Nanobody edits against an HTH gntR-type protein

The binder covered a mostly helical, acidic surface with a small hydrophobic patch on an HTH gntR-type domain-containing protein from Intrasporangiaceae. All structures were modeled, so every binding effect here is a prediction, not a measurement.

Target: MKLLERRSTSDHISDELRQMIIEGTLGPGEQLAEARIAEQLGVSRAPVREALQQLVQQKLLVAARNKGVTVVSFTASDIWEIYDARCAIESHAAVRIVEGGPGARARAVDRLGEVLGKLRVAVKRGDSRQISAADLDFHTTLVAAAGNSRLVDAYSILSAQTLTCINRLELALPSGDEVVDDHELLIDAIASGDKDATVKAINDHLTVAASHLTGPPASGTGNGRRPD

Starting nanobody: QVQLVESGGGLVQAGGSLRLSCAASESLSSFYAMGWFRQAPGPEREFVATILRSTGSTYYRNSVKGRFTISRDNAKNTVYLQMNNMKPEDTAVYYCAAKRGGGIFKPDSYDYWGQGTQVTVSS

The two are predicted to dock like this:
């Protein structure tokens, strides 16, 4: 008999629903009924209930009294909190890579360079969803390169929330070339072996990204103000 | 044709200060980054300091952190390097550099270069 357990039905349902939330098939504020989801996925209600509870704990769904479960709608405050948490995890991961010595730095630089190549291709195609996916894949790869599975697990919740924010907002990118250059800077900082430069580069990178997501809309039509 | 013109080099006593200036022939907003490199006797230019266009974020070689400050004046299309508490090992030809993209720590990633200005720190 095999010792490895297979994925539960609820884990599979959770993964499918998570992708639908990230891709926008399930929109912000949309109410999810357990029975309807079970019918649409061809499964029983019990594993659907469990999957919905998992997504509530991951903050992709919101449970409300007398309203069931709805897809999260991220506020500006939520976005700043998500990016602040990313700063903490990504900076620590990068410091561990730099402290791991020249071999660890070289391996991380190689892995990040491969993702940078994917980002460059996405930018040339002008595909905003591919750009967002490759951008976040870069940061996920950075966290993974530190070799701590606990950081990877903790980060996966933040990465799903980040993609949901970006895909739902569909903000225009200021410059495709600048996105690539900004990520190449992070690779160069790690390669330099300078921990302080690396932490500064990551924090500045994420702060700028959060400010773009929460600031007034780009020129032409926006009248937004920073929310209280 | 982009032109970068350095000024402010010269001789200074150890512990002294100098300010280098780099005037660009076009708006600083046309570059991703501008910075300073230096070349002592030897084959390669080494990174000193860089400032990014969009954020104004600054990066320094470890040996100059706390002593050197890079800044810019967008109205004058000029980047400065304030060098305080100078040491004999700071003696070099200092080059202003600018780039439209890529990394910031390696000289190979910079597209435009000034002529260089000699800085000599006497002991």
């Amino acid at each position: 008999m095999k010792l490895l357990e297979r994925r539960s039905t609820s884990d599979h349902i959770s993964d499918e629903l998570r992708q639908m939330i990230i891709e926008g098939t399930l929109g912000p504020g949309e109410q999810l009924a357990e029975a309807r989801i079970a019918e649409q996925l061809g499964v029983s209600r019990a594993p659907v209930r469990e999957a919905l509870q998992q997504l509530v704990q991951q903050k992709l769904l919101v449970a409300a009294r007398n309203k069931g479960v709805t897809v999260v709608s991220f506020t500006a405050s939520d976005i700043w909190e998500i990016y602040d948490a990313r700063c903490a995890i990504e900076s620590h991961a990068a410091v561990r890579i730099v402290e791991g010595g020249p071999g660890a730095r070289a391996r991380a630089v190689d892995r990040l360079g491969e993702v940078l190549g994917k980002l460059r291709v996405a930018v040339k195609r002008g595909d905003s969803r591919q750009i967002s996916a490759a951008d976040l894949d870069f940061h996920t790869t950075l966290v993974a390169a530190a070799g701590n599975s606990r950081l990877v697990d903790a980060y996966s919740i933040l990465s799903a929330q980040t993609l949901t924010c970006i895909n739902r907002l569909e903000l225009a990118l200021p410059s495709g070339d600048e996105v690539v250059d900004d990520h190449e800077l992070l690779i160069d900082a790690i390669a330099s072996g300078d921990k302080d430069a690396t932490v500064k580069a990551i924090n500045d990178h994420l702060t700028v990204a959060a400010s773009h997501l929460t600031g007034p809309p780009a020129s032409g039509t926006g009248n937004g103000r920073r929310p209280d | 044709q982009v032109q970068l013109v350095e000024s402010g080099g010269g001789l200074v006593q150890a512990g002294g200060s100098l300010r280098l200036s780099c005037a660009a022939s076009e708006s600083l907003s046309s570059f991703y980054a501008m910075g300073w490199f230096r070349q002592a006797p030897g084959p390669e230019r080494e990174f000193v300091a860089t400032i990014l266009r969009s954020t104004g974020s600054t990066y320094y070689r470890n040996s100059v952190k706390g002593r050197f400050t890079i800044s810019r004046d967008n109205a004058k299309n000029t980047v400065y390097l304030q060098m305080n508490n100078m040491k004999p090992e700071d003696t070099a030809v200092y080059y202003c550099a600018a780039k439209r993209g890529g990394g910031i720590f390696k000289p190979d990633s910079y597209d435009y270069w000034g002529q260089g200005t000699q800085v000599t720190v006497s002991s």

Numbering is sequential along each chain, not by an antibody scheme; residues numbered above 123 are always the target's. At the start, the binder's CDR1 reached target D181 and D182, CDR2 spanned E178, L185 and the stretch from K200 to V208, and CDR3 lay along D181 to A189. Each trial edited the best design so far, called the working design.

Trial 1. S54R, G103R and S109Y together were expected to improve binding. In CDR2, S54 had hydrogen-bonded to target E178; R54 formed salt bridges with E178 and D182 and rested against P174. In CDR3, R103 lay against E184 and D188, which glycine had only grazed, while Y109 brushed D188. Long, positive side chains plausibly suited this acidic surface. All three edits were carried forward.

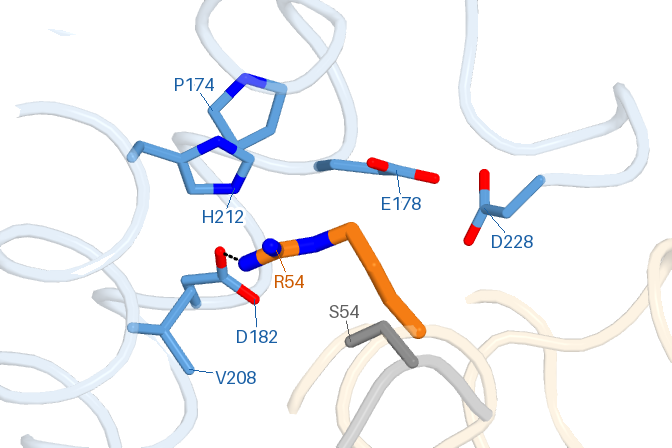
S54R beside target P174, E178 and D182, with the old side chain gray, the new one orange and target residues blue. These views use one predicted model apiece and draw its polar contacts as dashes; the text follows the consensus of the predictions, so the two can differ.

Trial 2. For G102K with R103H, the predicted call was greatly reduced binding. These CDR3 positions had supplied a backbone hydrogen bond to target D181 and packing against E184 and D188. The variant could not be placed reliably. Lysine may have crowded the loop, and histidine gave up reach and most of the charge. Neither edit was kept.

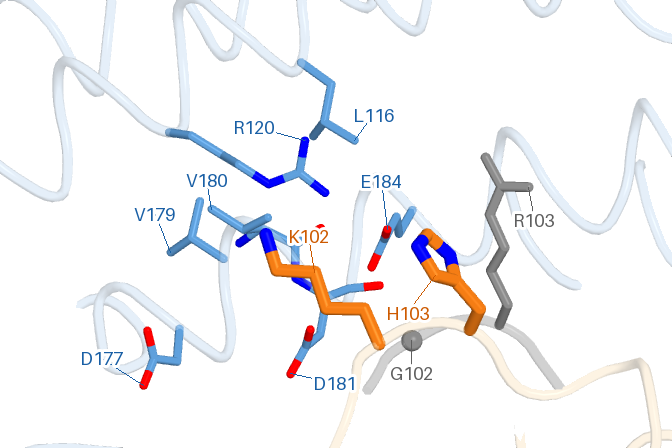
G102K and R103H, shown with target D177, V180, D181 and E184.

Trial 3. Following S29N and T55V, predicted binding was essentially unaltered. Binder position 29, in CDR1, still made no lasting contact. V55 in CDR2 met target V208 as threonine had, suggesting that the hydroxyl was dispensable. R54 lost its contact with P174 at no apparent cost. The working design stayed unchanged.

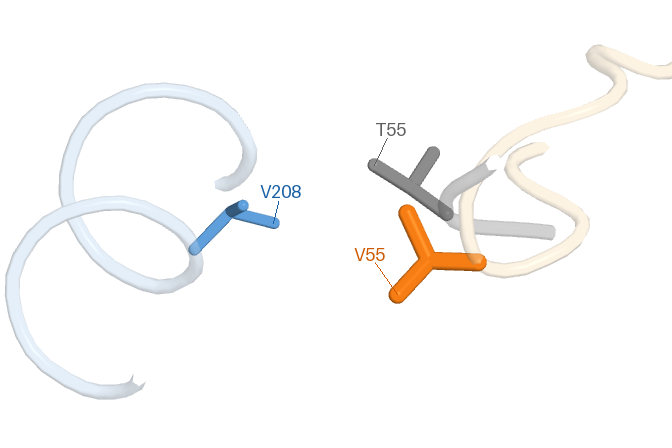
T55V next to target V208.

Trial 4. S29G, R53K and F105Y likely made a far looser binder, by prediction. Position 29 stayed off the target, and K53 preserved the CDR2 salt bridge to E178. In CDR3, Y105 kept phenylalanine's contacts with D188 and S192 but lost A189 and A197, perhaps because a hydroxyl suited those alanines poorly. R54 also left P174, and framework K65 switched its salt bridge from D196 to D194. The edits were dropped.

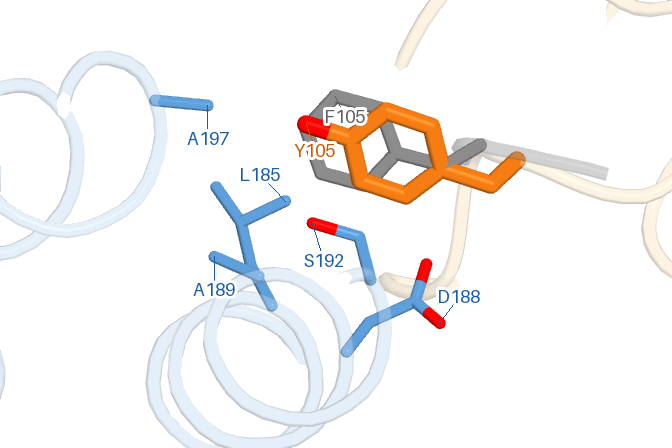
F105Y among target L185, D188, A189, S192 and A197.

Trial 5. When S29Q, R54Y and T55I went into the binder, predicted affinity fell. Y54 hydrogen-bonded to target E178 and leaned on it and R225, but both of arginine's salt bridges were gone. I55 touched D204 as well as V208, and Q29 found no steady partner. The added packing apparently could not make up for the lost charge, and the working design stood.

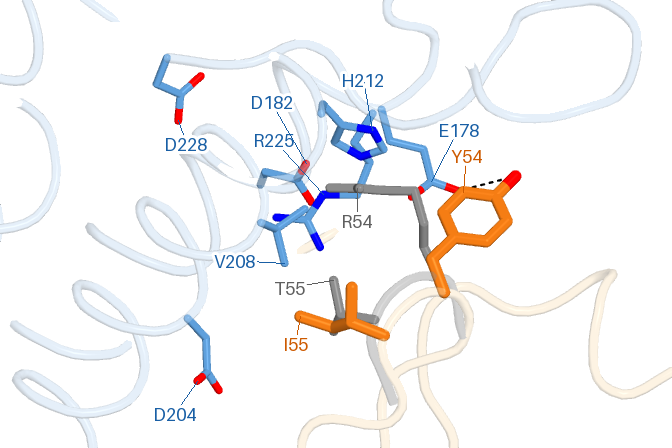
R54Y and T55I with target E178, D182, D204, V208 and R225.

Trial 6. As for R100H and Y109S, the variant was predicted to bind much like the working design. In CDR3, H100 grazed target D181 as arginine had, S109 lost a faint contact with D188, and the G102 backbone gained a hydrogen bond to E184. Neither replaced side chain seemed to contribute much. The edits were not adopted.

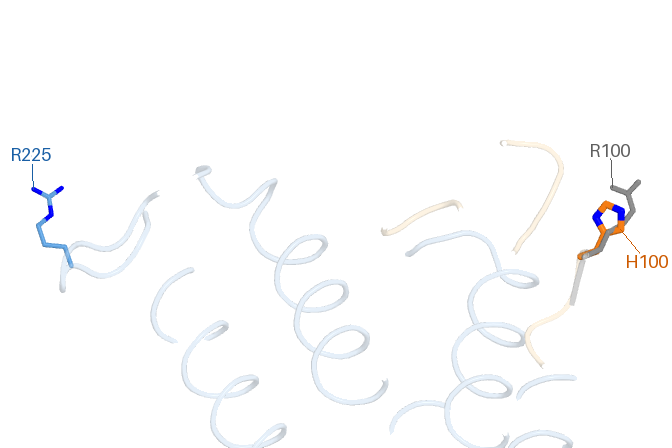
R100H shown with target R225.

Trial 7. Y32Q, R100E and G102F were expected to weaken binding sharply. Y32 in CDR1 had rested on target D181 and hydrogen-bonded to its backbone and to D182, while G102 had bonded to D181. No dependable binding arrangement emerged. Losing the tyrosine, adding an acid near D181 or crowding the glycine site could each have contributed. All were discarded.

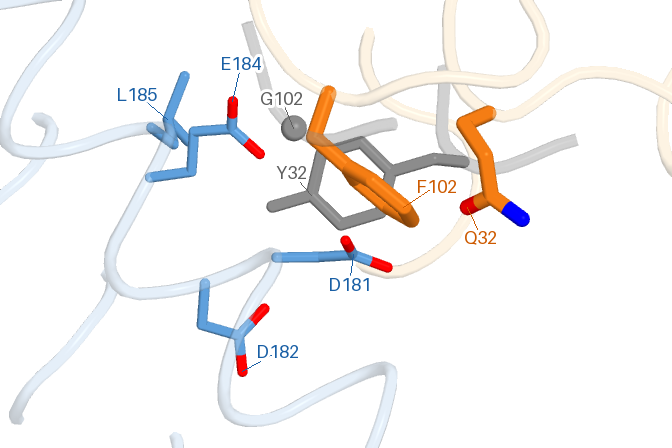
G102F and Y32Q with target D181, D182, E184 and L185.

Trial 8. For L28I with S29F, the predicted call was enhanced binding. Neither CDR1 position touched the target steadily, before or after. The G102 backbone gained a hydrogen bond to target E184, but that bond had appeared in trial 6 without a net benefit, so the contacts did not explain the gain. Both edits joined the working design.

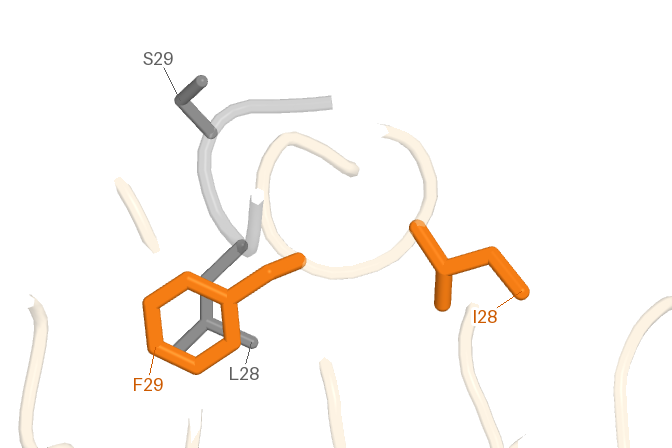
S29F and L28I, with no target residue near enough to be drawn.

Trial 9. Following R54N, Y59M and F105H, predicted binding was greatly reduced. R54 had paired with target E178 and D182, while Y59 in CDR2 and F105 had covered the patch around L185 and A197. The variant sat differently, with N54 at D188 and S192, M59 at D181 and E184, and H105 at E178 and D181. The replaced residues had probably helped set the binder's orientation. They were retained.

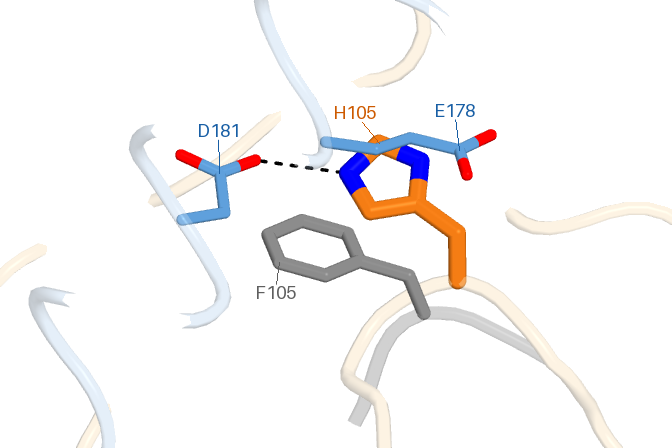
F105H shown with target E178 and D181.

Trial 10. R54S and R103G likely made the binder far looser in the prediction. These reversions removed the arginines that had engaged target E178, D182, E184 and D188, and left the binder's placement uncertain. This supported the pair's value without separating the two, although the contacts did not explain why the starting design had tolerated serine and glycine. Both arginines stayed.

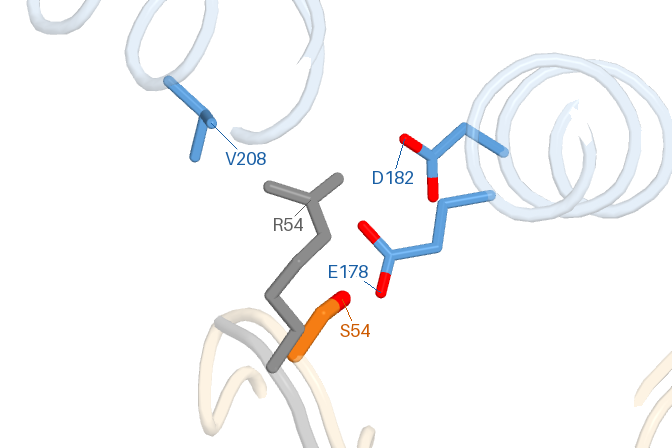
R54S with target E178, D182 and V208.

Trial 11. When Y32A and R53H were introduced, computed affinity fell steeply. Neither new residue held a steady contact, so the tyrosine's grip on target D181 and D182 and the arginine's salt bridge to E178 vanished, probably for lack of reach and charge. T55 also left V208 and G102 lost its bond to E184, while K65 gained a salt bridge to D194. The edits were dropped.

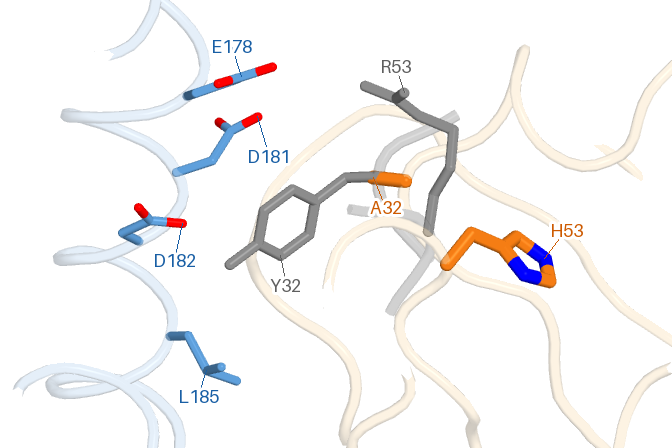
Y32A and R53H with target E178, D181, D182 and L185.

Trial 12. As for G101H and Y109N, the variant was predicted to bind far more loosely. In CDR3, G101 had skimmed target D181 and E184, and Y109 by then rested on D188. The new contacts could not be assigned. Since serine had been tolerated at 109 in trial 6, bulk at 101 seemed the likelier cause. Neither edit was kept.

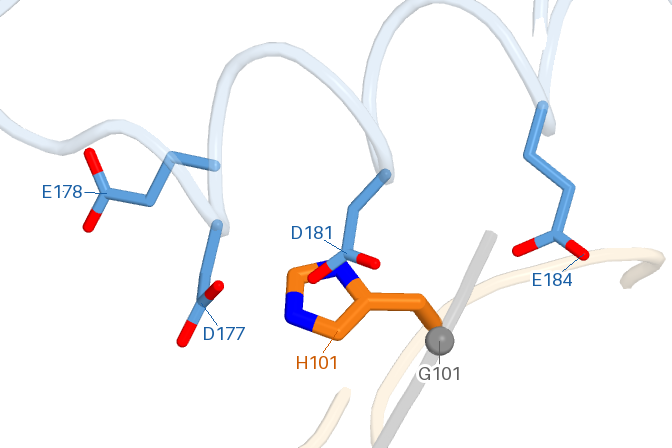
G101H with target D177, E178, D181 and E184.

Trial 13. R54H, G102Y and F105D were expected to weaken binding greatly. The edits removed the arginine bridging target E178 and D182, put a ring where the binder's backbone met E184, and replaced a hydrophobic contact with an acid near D188. No trustworthy complex resulted, and any of the three could have been responsible. The working design stood.

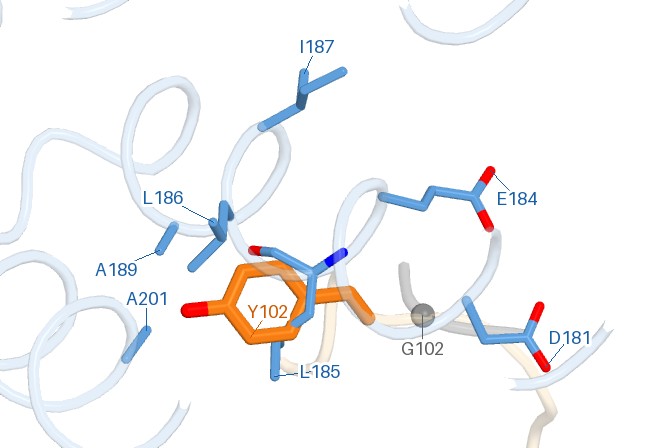
G102Y with target D181, E184 and L185.

Trial 14. For Y32L, R54Q and Y59H, the predicted call was much reduced binding. Leucine lacked the hydroxyl for target D182, glutamine lacked arginine's charge, and histidine offered a smaller ring where Y59 had covered L185, A197, K200 and A201. With no settled placement for the variant, these remained possible causes only. The edits were discarded.

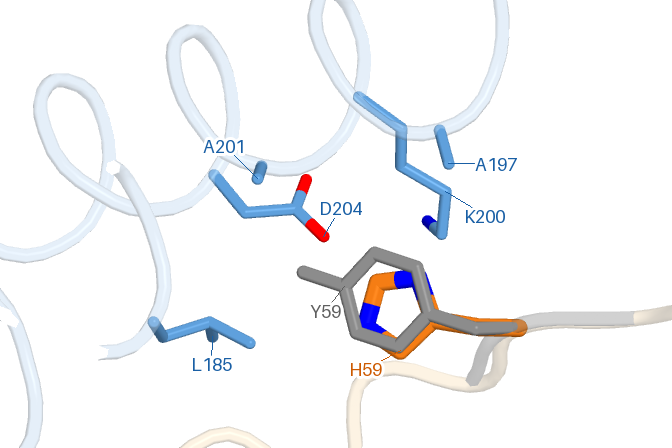
Y59H with target L185, A197, K200, A201 and D204.

Trial 15. Following R54M and F105L, predicted binding was sharply reduced, and the binder's position was unresolved. Methionine was long but could not form salt bridges with target E178 and D182. Leucine was hydrophobic but perhaps too small to cover L185, A189, S192 and A197 as phenylalanine had. Neither edit was carried forward.

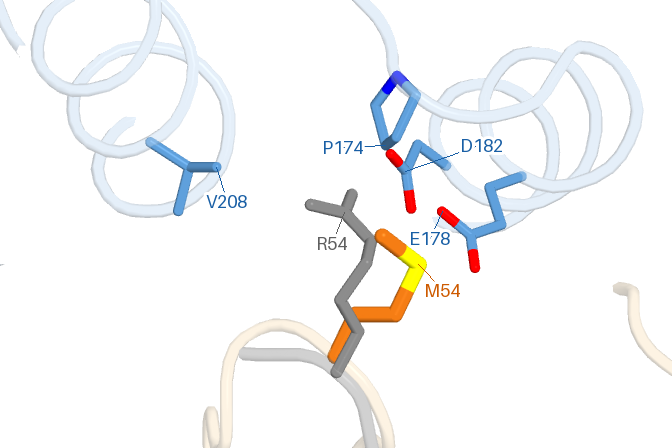
R54M with target P174, E178, D182 and V208.

The best design came from trial 8 and carried L28I, S29F, S54R, G103R and S109Y. It was predicted to bind far better than the start, with a confidently modeled interface.

Final nanobody: QVQLVESGGGLVQAGGSLRLSCAASESIFSFYAMGWFRQAPGPEREFVATILRRTGSTYYRNSVKGRFTISRDNAKNTVYLQMNNMKPEDTAVYYCAAKRGGRIFKPDYYDYWGQGTQVTVSS

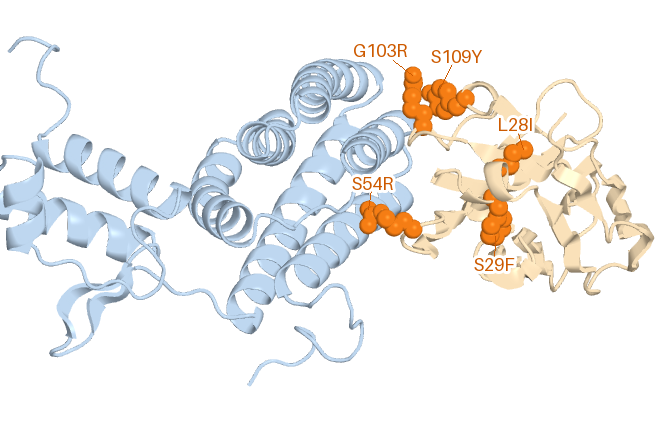
The final complex, with the target pale blue, the binder pale orange and side chains that differ from the start as orange spheres.

Against this target, the predictions favored positive charge on the acids and aromatic rings on the hydrophobic patch. Binder arginines at 53 and 54 engaged target E178, with R54 also reaching D182, and R103 lay against E184 and D188. Tyrosine at 32 held D181 and D182. Y59, I104 and F105 shared the patch around L185, while threonine or valine at 55 served against V208. I28 and F29 helped as a pair, for no reason evident in the contacts.

Because edits always came in groups, the cautions about single positions are inferences. The predictions favored keeping glycine at 101 and 102, and disfavored variants that removed the charge at 54, added acids facing this acidic surface, or replaced Y32, Y59 or F105.